The surface this binder covered was one exposed helical face of the target and the loops beside it, a mixed patch of greasy, aromatic and acidic side chains. The target was protein-N(pi)-phosphohistidine--D-fructose phosphotransferase, part of the bacterial machinery that phosphorylates fructose during uptake; the sequence shown may be one domain of it. The binder was a 76-residue minibinder. Structures and binding outcomes here were all computed, never measured.

Target sequence: MTIKLVAVTACISGVAHTYMAAERLEKLCAQEKWPVKVETQGALGIENSLTADDLAQADVVLLISDILLAESERFEHHRCVQIGINTFLRTPEKALSAVRKAAASPQETHIRVV
Starting binder: MTVDELMRAIREVAAASRDPFVKLIHRYSKQMVDEMKAEQGGVLSPSTERFLRRKLSKRLALARSRLRAELARGHQ

Structure prediction before any mutation:
């Protein structure tokens, strides 16, 4: 099953973990053959920003963050999975499992991975 | 361009600019590269190199665009 994924990464430090999470997710999605676009909200602000078209075409929004995300109202009406940066980096398979669950769920389903 | 070549280009743009944000582009880009290298034992994997090349290319373009605008204002 191909899932069109968009994601946002952000962490308290805003530097390496934000970008490590983005790179890790891109690698995992390449292995799964899932199209993905990853916005980073780091020390230089928002990079690779998700557009309205990106969000409209996505099956699931994956939020990989320890902090409140900038412009989070964009995700209000989408299928969302939320996971902390450290949880994602340690056990990224939990995020992919939740993404599959959200993709099979009603619109506006929000899943928080602990 | 390689990650090293991109970082050198960003550093040169930052050295030429008086814009604090352009200097931050260089500083945070260096920190990102150094920390990701450290996490991988000092050598970047091919997938991490591809990720960094994409990110740094966009940052270089932004830095150059801001420097260009800065220099245009200096022609007053």

On the target, V15, A16, Y19, M20, A22, E23, E26 and K27 formed the helical part of the site, and G14, A43, L44, E47 and N48 lay in loops. The starting binder met them with two helices. From helix 2, F21, I25 and Y28 covered target L44, Q31 touched V15, E35 hydrogen-bonded to the backbone of A16, and M32, M36 and E39 lay along Y19 and M20. From helix 3, S47 and T48 hydrogen-bonded to target E23, F51 covered Y19, A22, E23 and E26, and R54, K55, K58 and R59 made polar or charged contacts with E26, T40, E47, N48 and Y19.

The starting binder was the first reference. Each variant below was compared with the reference of the moment, and replaced it only where the text says so.

### Variant 1: E39M, T48N

It was through E39M and T48N that the binder was modified, and its predicted affinity for the target fell sharply. The reference stayed. In it, E39 on helix 2 lay against target M20, and T48 on helix 3 hydrogen-bonded to target E23. The variant gave no trustworthy pose, so its contacts could not be read, and the two replacements could not be told apart.

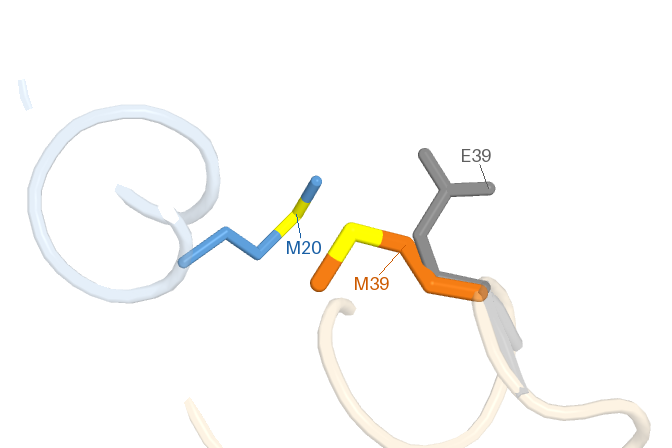
E39M beside target M20, with the old side chain gray, the new one orange and the target residue blue, the variant laid onto the earlier pose. Only one of the repeated predictions is pictured each time, with dashes for its possible hydrogen bonds; only those that persist from model to model count as bonds in the text.

### Variant 2: M32Y, E35M, F51N

Regarding the target, the M32Y, E35M, F51N variant was predicted to be a far worse binder than the reference, which was kept. M32 had touched target Y19, E35 had hydrogen-bonded to the backbone of A16, and F51 had covered Y19, A22, E23 and E26. No reliable pose came out. One likely contributor was F51N, which put a small polar side chain where a large aromatic one had covered four residues, but the set was not separated.

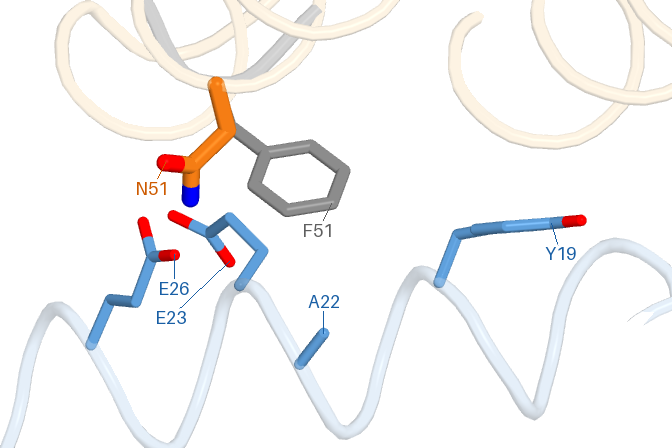
F51N beside target Y19, A22, E23 and E26, with the variant laid onto the earlier pose.

### Variant 3: E39K, K58E

The E39K, K58E variant showed reduced predicted binding to the target, and the reference did not change. K39 still lay against target M20, as E39 had. On helix 3, K58 had hydrogen-bonded to target N48, while E58 held no steady contact; nearby, K55 lost its hydrogen bond to T40 and its salt bridge with E47. An acidic side chain probably suited this area poorly, since target E47 is acidic too.

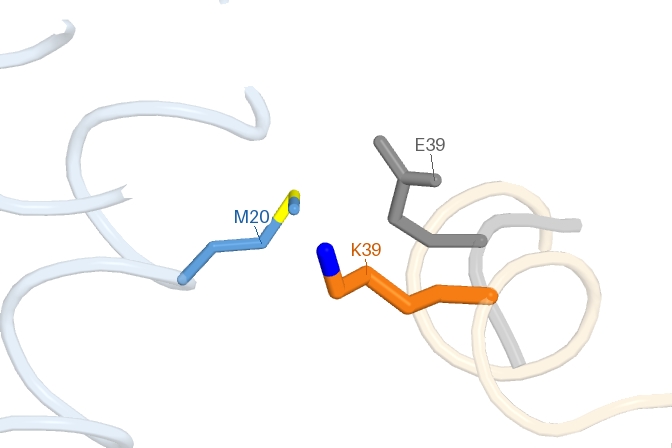
E39K beside target M20.

### Variant 4: E39A

It was through E39A alone that the binder was modified, and its predicted affinity for the target rose. This variant became the reference. Both E39 and A39 touched target M20, so the contact list did not explain the gain. A possible reason is that the small, uncharged alanine left no charge beside a nonpolar methionine.

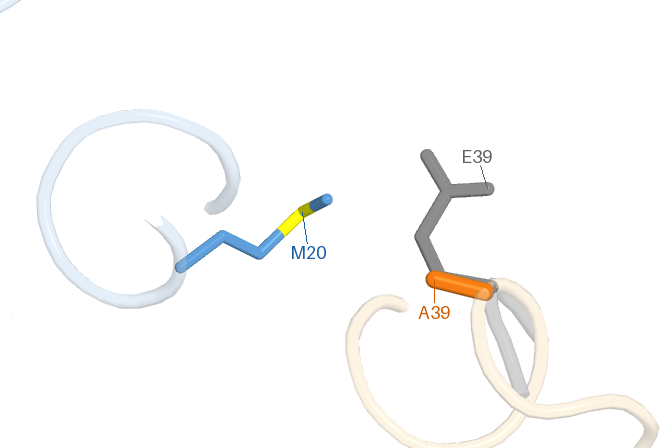
E39A beside target M20.

### Variant 5: Q31L

Regarding the target, the Q31L variant was predicted to be about as good a binder as the reference, which stayed in place. Q31, on helix 2, had rested on target V15; L31 only grazed it, and the hydrogen bond from E35 to the backbone of A16 disappeared. Leucine's nonpolar character may have offset those losses, although the contacts did not show how.

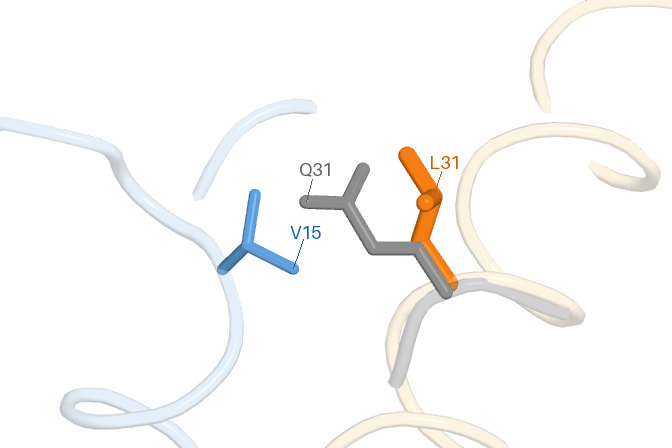
Q31L beside target V15.

### Variant 6: T48K

The T48K variant showed strongly reduced predicted binding to the target, so the reference was retained. T48 had hydrogen-bonded to target E23 from helix 3. With lysine there, no dependable pose emerged. Opposite charges should have attracted K48 to E23, so the greater length of lysine is a likelier problem than its charge. As the only replacement, T48K showed that this position was sensitive.

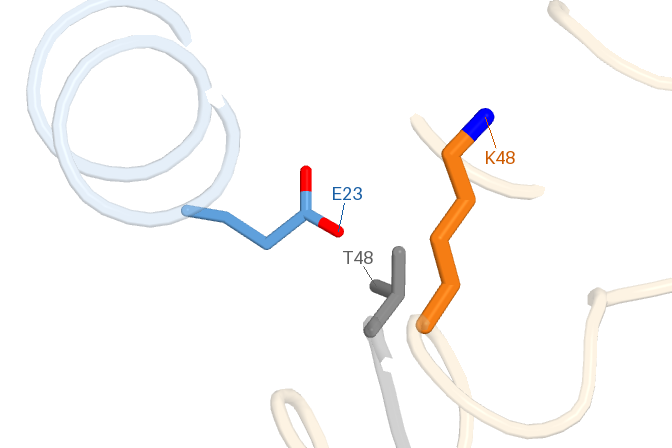
T48K beside target E23, with the variant laid onto the earlier pose.

### Variant 7: L24Y

It was through L24Y that the binder was modified, and its predicted affinity for the target held about steady. The reference was unchanged. L24, on helix 2, had made only a marginal contact with target L44, and Y24 did the same. With so little contact at stake, exchanging one large side chain for another probably mattered little.

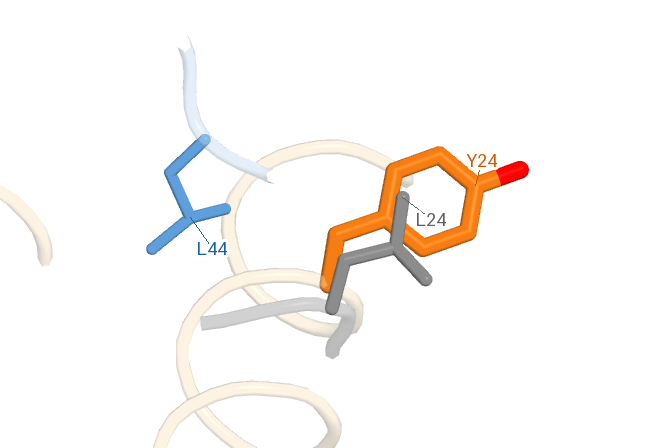
L24Y beside target L44.

### Variant 8: Y28N, M36F, P46E

Regarding the target, the Y28N, M36F, P46E variant was predicted to be a better binder than the reference, and it took over that role. On helix 2, Y28 had covered target A43 and L44; N28 kept L44, left A43, and gained contact and a hydrogen bond with Y19. F36 kept M36's contacts with Y19 and M20 and added E23. Position 46 had no steady contact before or after. L24 now rested firmly on L44, while A39 lost its contact with M20. The broad aromatic ring of F36 may have helped, but the three replacements were not separated.

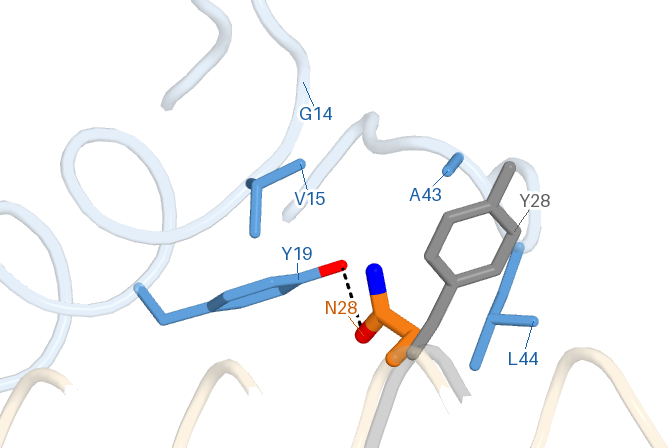
Y28N beside target G14, V15, Y19, A43 and L44.

### Variant 9: F36Y, F51L

The F36Y, F51L variant showed reduced predicted binding to the target, and the reference stood. F36 had covered target Y19, M20 and E23; Y36 touched A16 and M20 and hydrogen-bonded to E23. F51 had reached Y19, A22, E23 and E26, but L51 kept only E23. The hydrogen bonds from S47 and the backbone of T48 to E23 were also lost, as was that from N28 to Y19, despite new contacts with V15 and S13. Leucine's smaller, non-aromatic side chain probably covered less of the surface, though F36Y may have contributed.

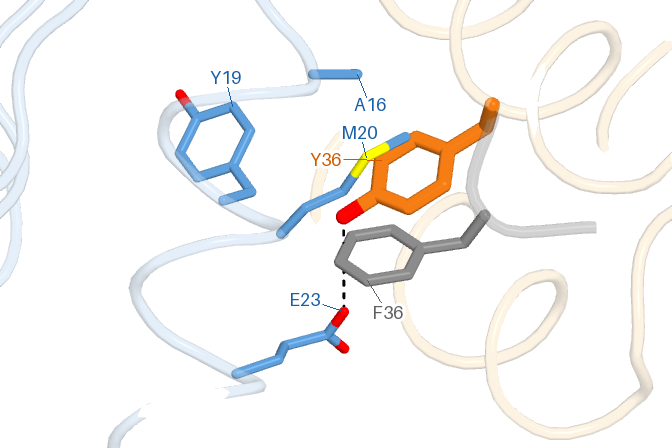
F36Y beside target A16, Y19, M20 and E23.

### Variant 10: F36D, S47K, T48Y

It was through F36D, S47K and T48Y that the binder was modified, and its predicted affinity for the target fell sharply. The reference was not replaced. F36 had covered target Y19, M20 and E23; S47 and T48 had hydrogen-bonded to E23, and S47 had also touched K27. No trustworthy pose was found. The replacements set an acid near acidic E23 and a lysine near K27, so repulsion between like charges is a plausible reason, but no single change could be blamed.

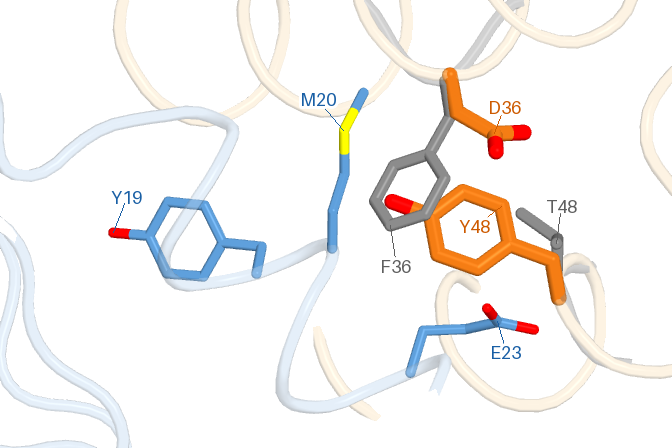
F36D and T48Y beside target Y19, M20 and E23, with the variant laid onto the earlier pose.

### Variant 11: F36M, K58R

Regarding the target, the F36M, K58R variant was predicted to be about as good a binder as the reference, which carried on. M36 touched the same three target residues as F36: Y19, M20 and E23. K58 had hydrogen-bonded to target N48, while R58 made only a marginal contact there. Both replacements kept the general character of the side chain, one nonpolar and one positively charged, which may be why little changed.

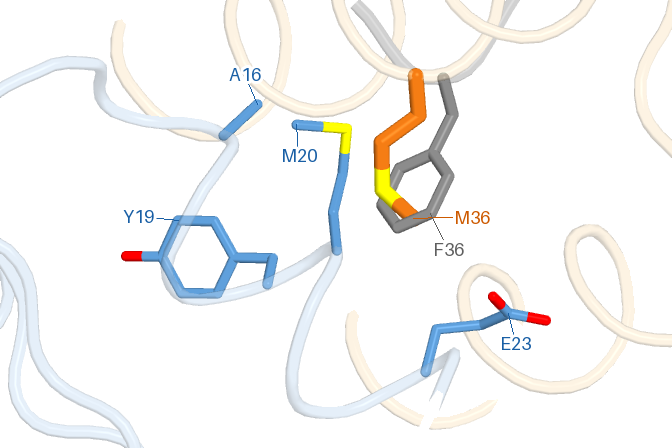
F36M beside target A16, Y19, M20 and E23.

### Variant 12: M32N, F36H

The M32N, F36H variant showed strongly reduced predicted binding to the target, and the reference remained. Both positions sat on helix 2 and faced target Y19, with F36 also covering M20 and E23. The new pose could not be trusted. Two nonpolar side chains had given way to more polar ones, which probably suited Y19 and M20 less well, but the effects were not separated.

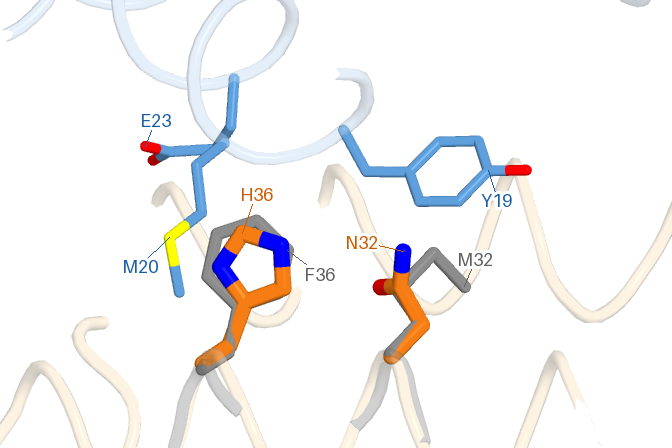
M32N and F36H beside target Y19, M20 and E23, with the variant laid onto the earlier pose.

### Variant 13: F36H, T48V, F51Y

It was through F36H, T48V and F51Y that the binder was modified, and its predicted affinity for the target fell sharply. The reference held its place. F36 and F51 had covered target Y19 and its neighbors, and T48 had hydrogen-bonded to E23. Again the pose was unreliable. Valine lacks the hydroxyl group of threonine, so a lost hydrogen bond to E23 may have contributed, alongside the other two changes.

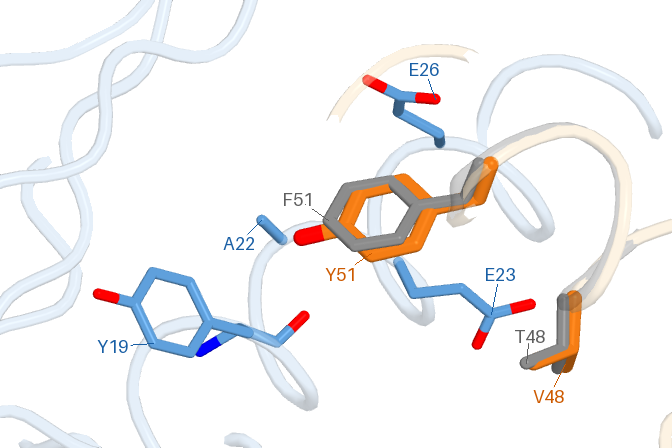
T48V and F51Y beside target Y19, A22, E23 and E26, with the variant laid onto the earlier pose.

### Variant 14: R8A

Regarding the target, the R8A variant was predicted to be about as good a binder as the reference, which was kept. Position 8 lies on helix 1 and had no steady contact with the target as arginine or as alanine. Removing a charged side chain so far from the contacts would be expected to matter little.

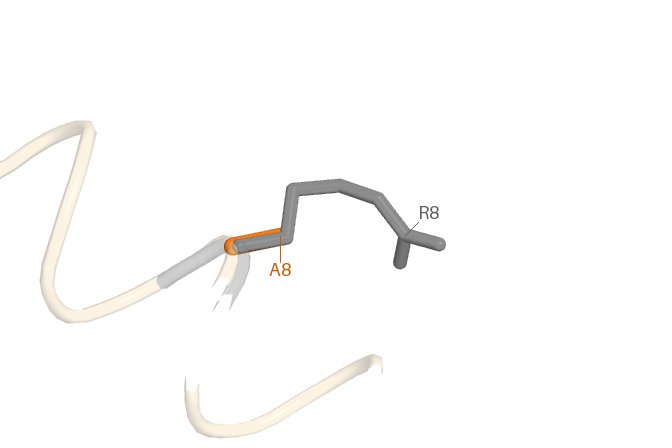
R8A, with no target residue close enough to be drawn.

### Variant 15: N28E, Q31F, R59F

The N28E, Q31F, R59F variant showed strongly reduced predicted binding to the target, and the reference was left alone. Here the whole pose shifted. E28 hydrogen-bonded to target S13 and the backbone of A16, and F31 touched A16 and M20. F59 touched V15, Y19 and L44, but R59's hydrogen bond to Y19 and salt bridge with E47 were gone. F21, L24 and I25 all left L44. Phenylalanine cannot replace arginine's charge opposite E47, a likely part of the loss, although the replacements came together.

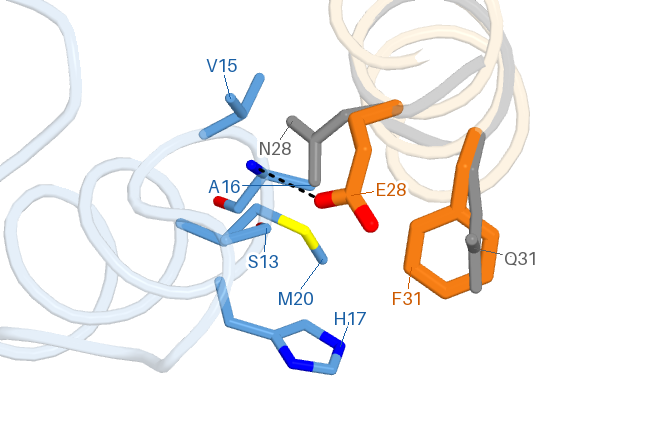
N28E and Q31F beside target S13, V15, A16, H17 and M20, with the old binder laid onto the new pose.

### Variant 16: R54A

It was through R54A that the binder was modified, and its predicted affinity for the target held about steady. The reference was unaltered. R54, on helix 3, had formed a salt bridge with target E26, and A54 made no steady contact. That charge pair probably added little, perhaps because both partners interact well with water.

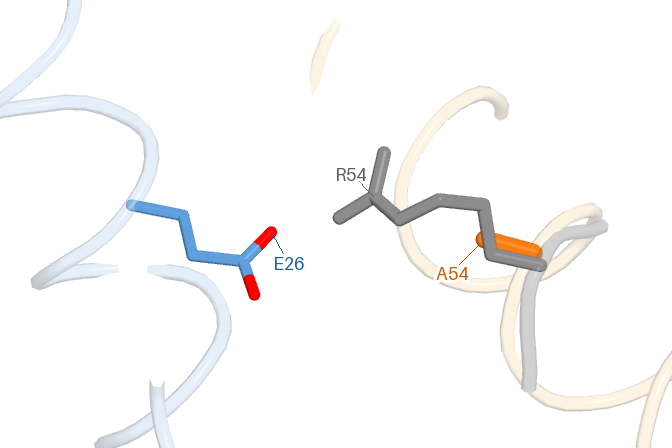
R54A beside target E26.

### Variant 17: F36M, K55I

Regarding the target, the F36M, K55I variant was predicted to be about as good a binder as the reference, which stayed. M36 touched target A16, Y19 and M20, giving up E23. K55 had a hydrogen bond to T40 and a salt bridge with E47; I55 kept only the contact with Y19. Hydrogen bonds from N28 to Y19 and from S47 to E23 also went. Isoleucine's nonpolar match to Y19 may have balanced some of this loss.

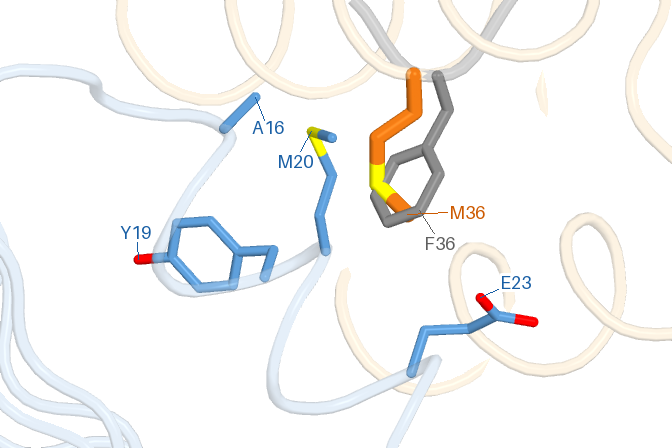
F36M beside target A16, Y19, M20 and E23.

### Variant 18: R53A, K55I

The R53A, K55I variant showed improved predicted binding to the target and became the reference. R53, on helix 3, had no steady target contact, and neither did A53. I55 only grazed target Y19 and E47, without K55's polar links to T40 and E47. Elsewhere, F36 exchanged E23 for A16, S47 moved its hydrogen bond from E23 to K27, T48 gained contact with E23, and N28 lost its hydrogen bond to Y19. These contacts did not clearly account for the gain, nor could it be assigned to either replacement.

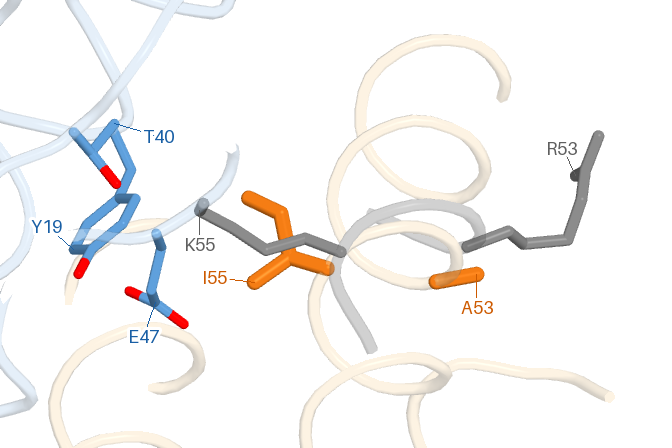
R53A and K55I beside target Y19, T40 and E47.

### Variant 19: A39Y, F51I, R54Y

It was through A39Y, F51I and R54Y that the binder was modified, and its predicted affinity for the target fell sharply. The reference was kept. Y39 lay on target M20 and hydrogen-bonded to R24. F51 had covered Y19, A22, E23 and E26, whereas I51 touched only E23 and K27. R54's salt bridge with E26 was lost. Isoleucine's smaller, non-aromatic side chain probably gave up useful cover, but the other changes may have added to the harm.

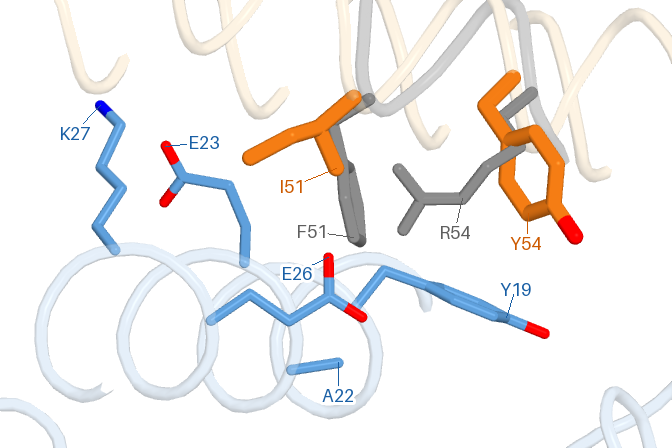
F51I and R54Y beside target Y19, A22, E23, E26 and K27.

### The final design

The overall best was the R53A, K55I variant, which also carried E39A, Y28N, M36F and P46E. It was predicted to bind far better than the starting binder, with a confidently modelled interface.

Final binder: MTVDELMRAIREVAAASRDPFVKLIHRNSKQMVDEFKAAQGGVLSESTERFLARILSKRLALARSRLRAELARGHQ

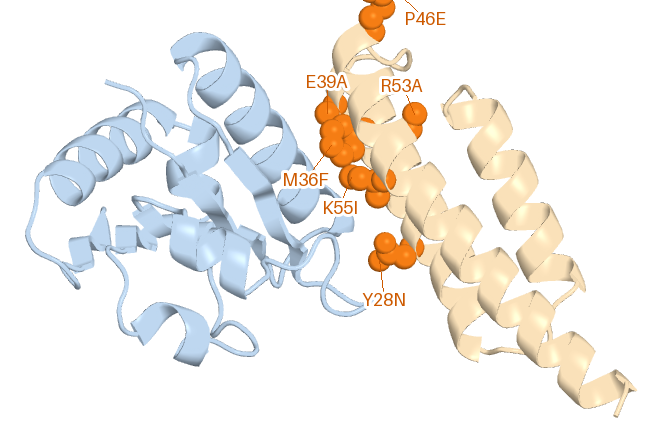
The whole final complex, with the target pale blue, the binder pale orange and the side chains that differ from the start as orange spheres.

### What this target wants from a binder

The predictions favored a nonpolar stretch on helix 2. F21, L24 and I25 covered target L44, though only position 24 was tested, and it accepted tyrosine. Position 36, facing Y19 and M20, did well with phenylalanine or methionine; histidine and aspartate appeared only in variants that fell sharply. Position 39 was best small: alanine helped on its own, and the larger side chains tried there all came in losing sets.

On helix 3, the predictions favored keeping F51 over Y19, A22, E23 and E26. Asparagine, leucine, tyrosine and isoleucine all appeared in losing variants, though never alone. T48, beside E23, was best left as threonine: lysine alone was strongly unfavorable, and the other replacements failed in company.

Near E47 and N48, a positive charge seemed useful at positions 58 and 59, and acid at 58 or phenylalanine at 59 came with losses. Not every polar contact mattered: R54 could lose its salt bridge with E26 at little predicted cost, and K55 could become isoleucine. The main things to avoid were bulk at 39, lysine at 48 and, with less certainty, smaller or more polar side chains at 51.